Researcher: The target is a HypC/HybG/HupF family hydrogenase formation chaperone from Eubacteriales.

Target sequence: MCLGVPVKVLLVDRNDNVAIVDNSGVELRVNISLLSEVSVGEYVMIHAGFAIGKVDLAEARESLKVWKEFIEYVSTYES

Starting nanobody, numbered sequentially along the chain: QVQLVESGGGLVQAGGSLRLSCAASGFTFRHYTIHWYRQAPGKEREWVAAIESDPSPKHYADSVKGRFTISRDNAKNTVYLQMNSLKPEDTAVYYCNVVALTRDGRVESYWGQGTQVTVSA

Computed backbone of the complex, before any changes:
Amino acid sequence: MCLGVPVKVLLVDRNDNVAIVDNSGVELRVNISLLSEVSVGEYVMIHAGFAIGKVDLAEARESLKVWKEFIEYVSTYES
Amino acid sequence: QVQLVESGGGLVQAGGSLRLSCAASGFTFRHYTIHWYRQAPGKEREWVAAIESDPSPKHYADSVKGRFTISRDNAKNTVYLQMNSLKPEDTAVYYCNVVALTRDGRVESYWGQGTQVTVSA
Repeated sequence: MCLGVPVKVLLVDRNDNVAIVDNSGVELRVNISLLSEVSVGEYVMIHAGFAIGKVDLAEARESLKVWKEFIEYVSTYES
Repeated sequence: QVQLVESGGGLVQAGGSLRLSCAASGFTFRHYTIHWYRQAPGKEREWVAAIESDPSPKHYADSVKGRFTISRDNAKNTVYLQMNSLKPEDTAVYYCNVVALTRDGRVESYWGQGTQVTVSA
């Protein structure tokens, strides 16, 4: 359930339309039949066991950076 | 049965180069994607690079692109990571990893013990 938090592709099996993705240290099998091109190291959004779209790497990094900065700010303020 | 053994780590000055090796056994090496990760003290493990099976496409994290080169020698069951223009922030334990999908649909992941790379300013 990671709409808005993309996951990294670790392995692609094009014969079976399956990929393995890294979801915060948990490796998951997902179906990639909805996407014509998926490569190792790319980021995808998943829904109901399917990769439903690729995520622009630059946009994904900026989104994660904003969340990291917010979390770090809150952690520093409360400690 | 699956074994990955990293070697080639060491101490190097910033701007220097180092070549890591990952020797693999216990599986049909040429058919699998091999990953390099690294973990600095107090930080989460970070993906660095990957090399797929034939024709061996290569993939890199943005933080190392242009400085690191991954390669493989299928005759020797070995993956290499050539690290150039090293920076102090590259200091970490480097791990190789293989991720496999079994016939019954399970995901299996195997890790080496790691090799330390230390880059001094």

Modeller: All structures and binding outcomes here are computed predictions, not measurements.

Researcher: What happens to binding when the binder carries V107I?

Modeller: Predicted binding improves. In CDR3, Val107 rests against the target's Ile20 and Arg29. Isoleucine keeps those contacts and also reaches Glu27 and Leu28, so its extra carbon may cover that target strand more fully. This becomes the working design.

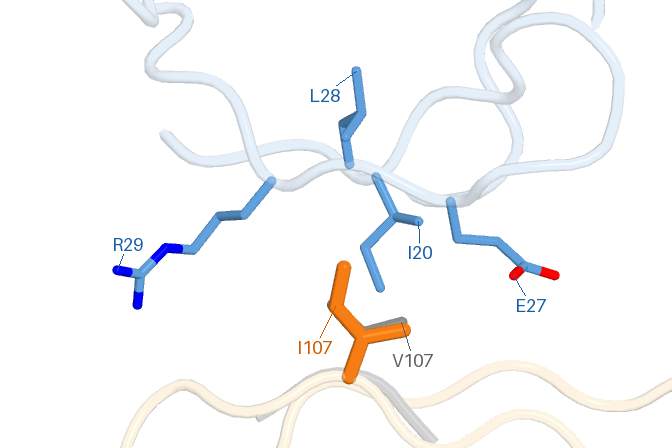
V107I, with the old side chain gray, the new one orange, and target Ile20, Glu27, Leu28 and Arg29 blue. Each close-up shows one of several predicted models, with close polar atoms joined by dashes; the text follows the consensus of the predictions, so the two can differ.

Researcher: Is adding H31T and S109R favourable or unfavourable?

Modeller: Favourable, by prediction, and both swaps are kept. In CDR3, Ser109 hydrogen-bonds to target Glu27, whereas arginine forms salt bridges with target Asp22 and Glu27 and touches Leu10. Position 31, in CDR1, has no steady contact either way. Binder Val99 also gains target Leu11, while binder Leu101 loses target Arg29. Charge pairing may help, but neither swap is isolated.

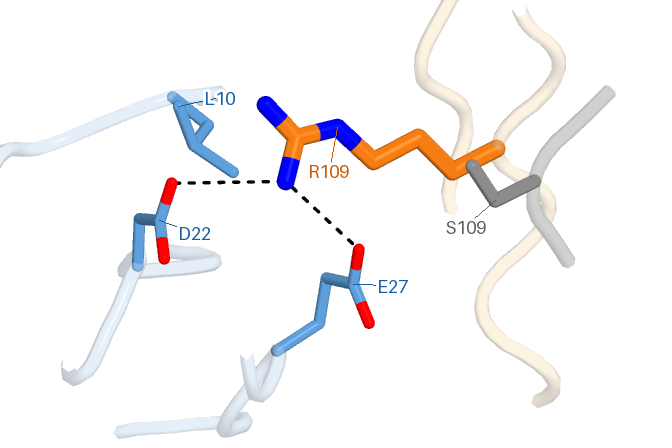
S109R with target Leu10, Asp22 and Glu27.

Researcher: Do H35Y and H59M make a better or a worse binder?

Modeller: A far worse one in the prediction, so both are dropped. His35 in CDR1 and His59 in CDR2 lie against target Leu10 and Val40, respectively, and hydrogen-bond to their backbones. The new design has no reliable bound arrangement. Tyrosine may be too bulky, and methionine cannot replace histidine's hydrogen bond, but their effects cannot be separated.

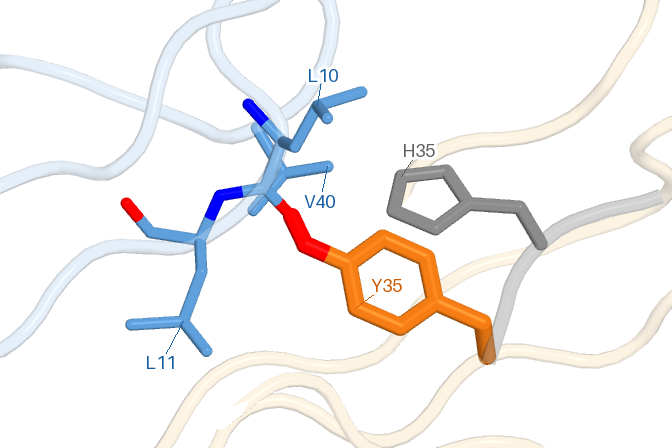
H35Y with target Leu10, Leu11 and Val40.

Researcher: Suppose T33F is present. Is this a poorer binder?

Modeller: Yes, it is predicted to be poorer. Thr33 in CDR1 touches target Leu11 and Val40, and phenylalanine adds Val12. However, binder Glu52 loses its contact with target Val40, and binder His59 loses its hydrogen bond there. The ring may displace its neighbours, and threonine stays.

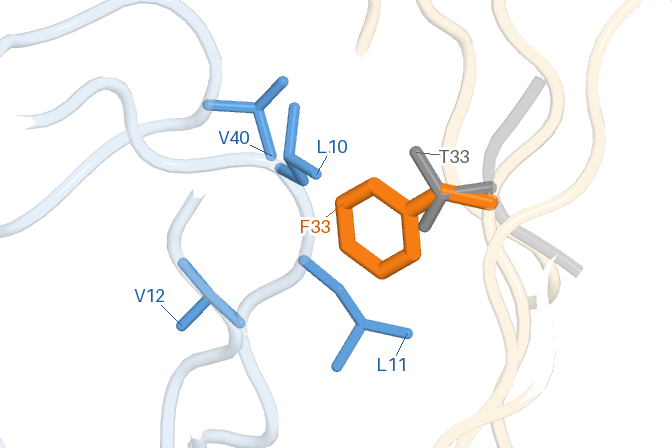
T33F with target Leu10, Leu11, Val12 and Val40.

Researcher: Are D54S and P57Y likely to be harmful?

Modeller: No, they are expected to be beneficial, and both join the working design. Neither CDR2 position holds a steady contact beforehand. Ser54 still has none, but Tyr57 lies against target Arg14, while binder Leu101 loses target Ile20. An aromatic ring suits arginine's flat, charged group, though removing the proline or aspartate could also matter.

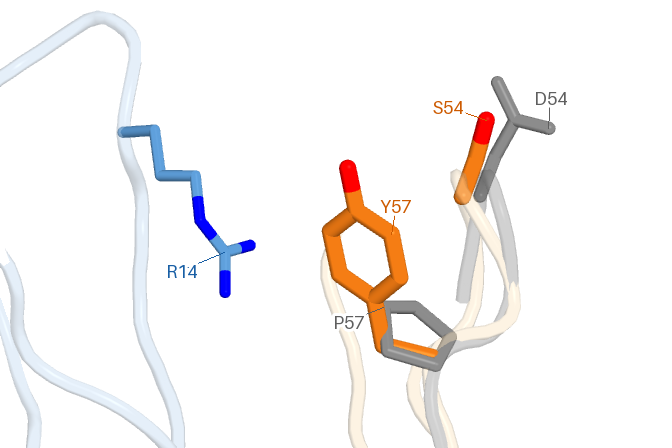
P57Y and D54S with target Arg14.

Researcher: What happens to binding with T33I?

Modeller: Modelled binding deteriorates, so Thr33 remains. In the current working design it touches only target Val40, and isoleucine adds Leu11. Binder Leu101 regains target Ile20, but binder Val99 loses target Leu10. As with phenylalanine, a larger, greasier side chain seems to disturb the surrounding fit.

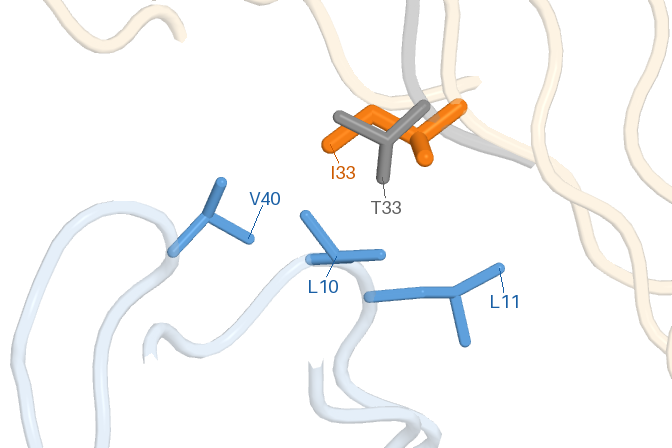
T33I with target Leu10, Leu11 and Val40.

Researcher: Is L101W favourable or unfavourable?

Modeller: Unfavourable, as computed, and leucine is retained. Leu101 in CDR3 sits against target Leu11, whereas tryptophan meets Val18, Ile20 and Arg29. Binder Arg30 also gains salt bridges with target Asp13 and Asp16. Leaving Leu11 may cost more than these gains return, though the contacts do not clearly explain the decline.

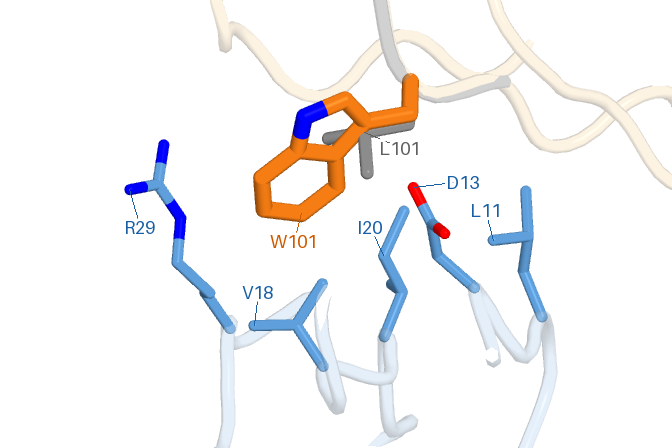
L101W with target Leu11, Asp13, Val18, Ile20 and Arg29.

Researcher: Do Y32V and H35M give a better or a worse binder?

Modeller: A worse one, by prediction, so neither CDR1 swap is kept. Position 32 only grazes target Leu11 either way. Met35 preserves the contact with target Leu10 but loses histidine's hydrogen bond to its backbone, a plausible cost that this pair does not isolate. New salt bridges from binder Arg30 to target Asp13 and Asp16, and a hydrogen bond from binder Thr31 to Asp13, do not rescue the design.

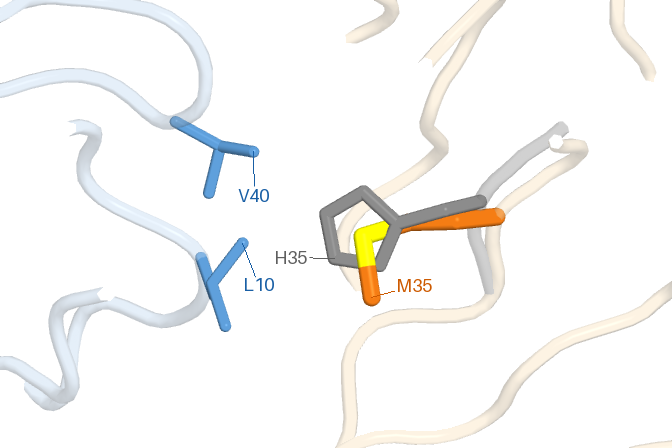
H35M with target Leu10 and Val40.

Researcher: Suppose the binder carries G105R. Does it become poorer?

Modeller: No, it is predicted to be about as good. Gly105 in CDR3 just brushes target Arg29. Arginine puts a positive charge near that positive residue with no evident penalty, perhaps because these flexible side chains can turn apart. The working design keeps glycine.

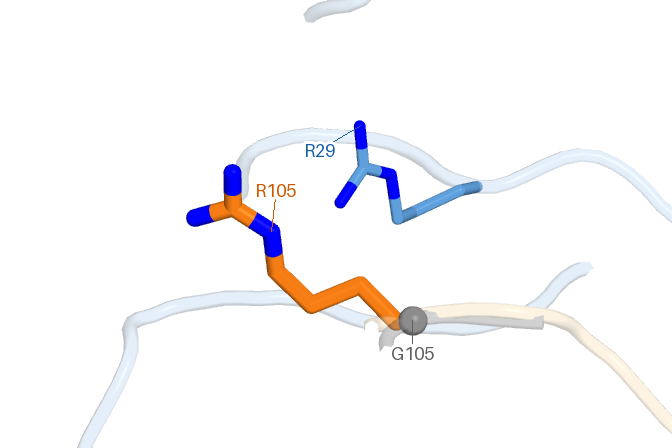
G105R with target Arg29.

Researcher: Are T31A and Y57H likely to be harmful?

Modeller: Yes, the predicted harm is large, and both are discarded. In the working design, Thr31 now nestles against target Leu11 and Asp13, and Tyr57 against target Arg14. Neither smaller replacement holds a steady contact, and binder Leu101 also loses target Leu11. Uncovering this stretch of the target probably explains the drop, though each swap's share is unknown.

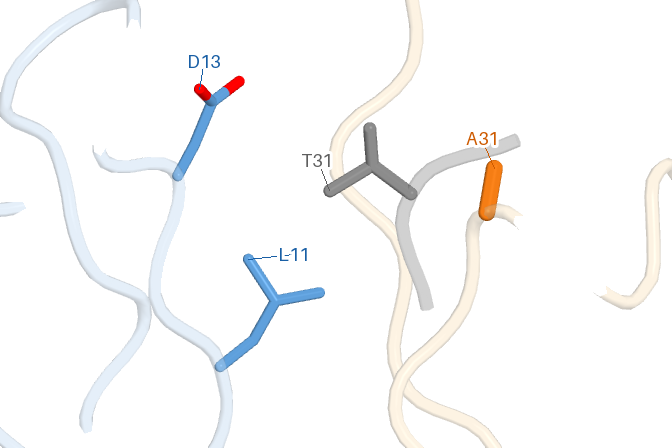
T31A with target Leu11 and Asp13.

Researcher: What happens with the reversal I107V?

Modeller: Predicted binding stays level. Valine keeps target Ile20 and Glu27 but gives up Leu28 and Arg29. Isoleucine's earlier advantage may therefore depend on the rest of the binder, which has since changed. Ile107 stays in the working design.

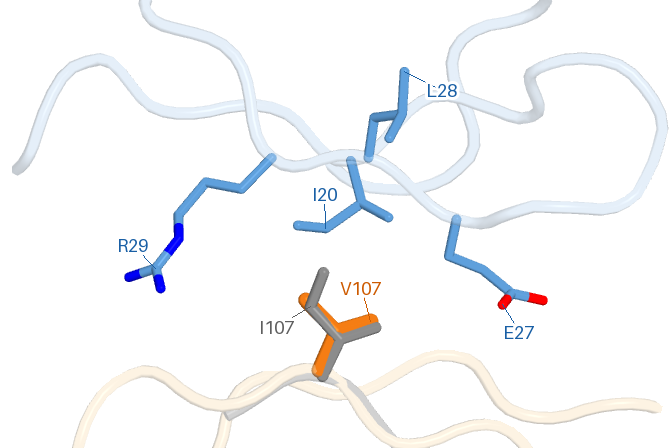
I107V with target Ile20, Glu27, Leu28 and Arg29.

Researcher: Are E52D and A100F together favourable or unfavourable?

Modeller: Strongly unfavourable in the prediction, so neither is adopted. Glu52 in CDR2 forms a salt bridge with target Arg14 and leans on Val40. The shorter aspartate loses the bridge and scarcely reaches Val40, and binder Tyr57 loses Arg14 too. Position 100 in CDR3 only skims target Leu11 either way. Glutamate's reach may matter, but the bulky phenylalanine could also disturb its own loop.

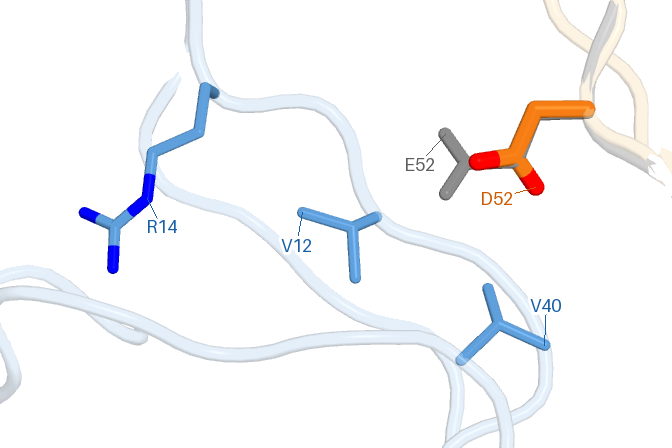
E52D with target Val12, Arg14 and Val40.

Researcher: Does Y32F make a better or a worse binder?

Modeller: Neither; modelled binding stays comparable. Both rings make only glancing contact with target Leu11, so the hydroxyl appears to contribute little. The working design keeps Tyr32.

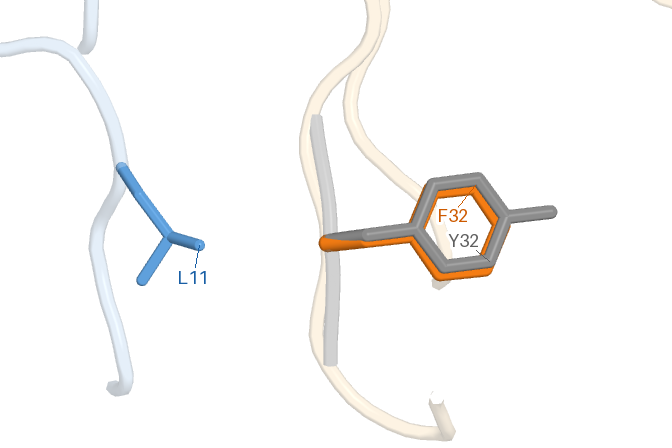
Y32F with target Leu11.

Researcher: Suppose Y57D and I107W are present. Is the binder poorer?

Modeller: Yes, far poorer by prediction, and both are set aside. Binder Tyr57 covers target Arg14, and binder Ile107 fits against target Ile20 and the strand from Glu27 to Arg29. After the swaps, the binder cannot be placed with confidence. Aspartate offers opposite charge to Arg14 but no ring, and tryptophan may crowd the strand; either could be responsible.

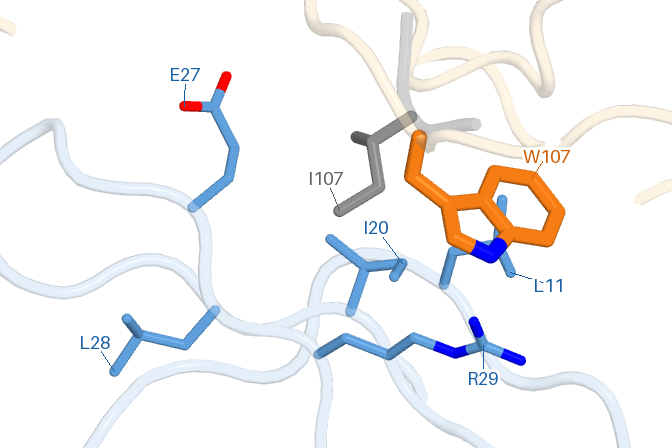
I107W with target Leu11, Ile20, Glu27, Leu28 and Arg29.

Researcher: Are T33N and E52Y likely to be harmful?

Modeller: Yes, they are expected to be very harmful, and neither is kept. Binder Thr33 and Glu52 both touch target Val40, and Glu52 pairs with target Arg14. No dependable pose emerges, so the new contacts are unknown. Losing the charge or crowding Val40 are possible causes.

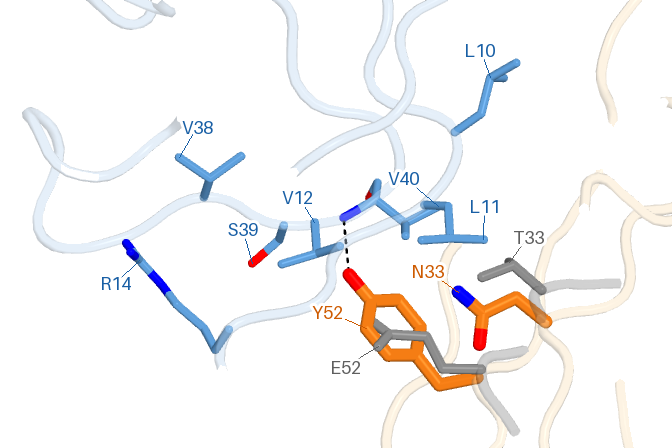
E52Y and T33N with target Leu10, Leu11, Val12, Arg14 and Val40.

Researcher: What happens with T31N and R109T?

Modeller: Computed binding stays about level, and the working design is unchanged. Binder Asn31 loses target Leu11 but stays against Asp13 and hydrogen-bonds to it. Binder Thr109 still touches target Glu27, without the salt bridges to it and Asp22. Either the new bond offsets those losses, or the bridges matter less than they appear to.

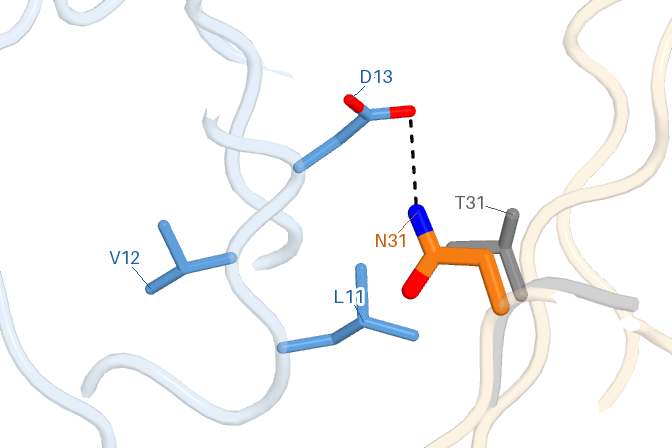
T31N with target Leu11, Val12 and Asp13.

Researcher: Are T33M and G105Y favourable or unfavourable?

Modeller: Strongly unfavourable, as predicted, so both are dropped. Beforehand, binder Thr33 rests on target Val40 and binder Gly105 hardly meets target Arg29; afterwards, the binder's placement is too uncertain to read contacts. Crowding at 33 would fit the other replacements there, although Tyr105 may contribute.

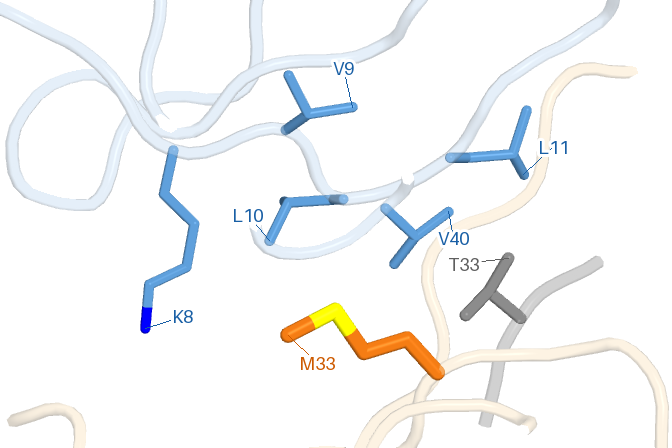
T33M with target Lys8, Val9, Leu10, Leu11 and Val40.

Researcher: Which design is best overall?

Modeller: The one carrying H31T, D54S, P57Y, V107I and S109R. It is predicted to bind far better than the start, with moderate confidence in its interface.

Final sequence: QVQLVESGGGLVQAGGSLRLSCAASGFTFRTYTIHWYRQAPGKEREWVAAIESSPSYKHYADSVKGRFTISRDNAKNTVYLQMNSLKPEDTAVYYCNVVALTRDGRIERYWGQGTQVTVSA

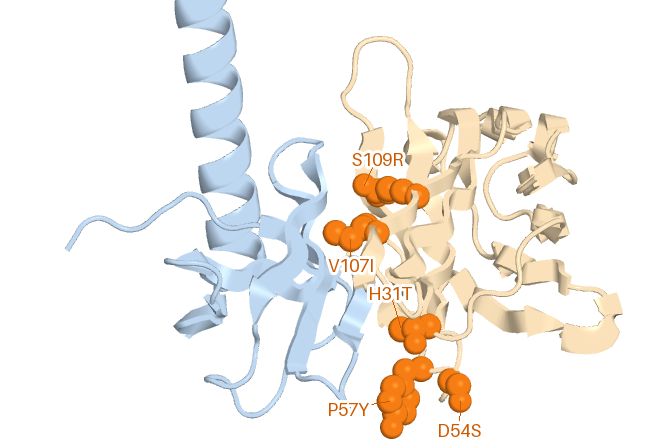
The final complex, with the target pale blue, the binder pale orange, and side chains that differ from the start as orange spheres.

Researcher: What does this target want from a binder?

Modeller: The predictions favour moderately sized aliphatic side chains at binder positions 99, 101 and 107, covering the target's strand residues Leu10, Leu11 and Ile20. Valine does about as well as isoleucine at 107 in the final setting. They also favour keeping His35 and His59, which hydrogen-bond to the target backbone, and a small threonine at 33 beside target Val40.

Around that core, the favoured binder meets target Arg14 with a long acidic side chain at 52 and tyrosine at 57, and target Asp13 with a small polar residue at 31. Binder Arg109 complements target Asp22 and Glu27, though it may be dispensable. Many of these preferences rest on paired swaps. In the framework, Trp47 contacts target Lys8 and Gly41, and Glu44 pairs with target Lys68, but no swap tests either.

The predictions argue against enlarging 33, placing tryptophan at 101 or perhaps 107, and giving up backbone hydrogen bonds or the contacts with target Arg14. Added contacts do not reliably improve predicted binding when they displace existing ones.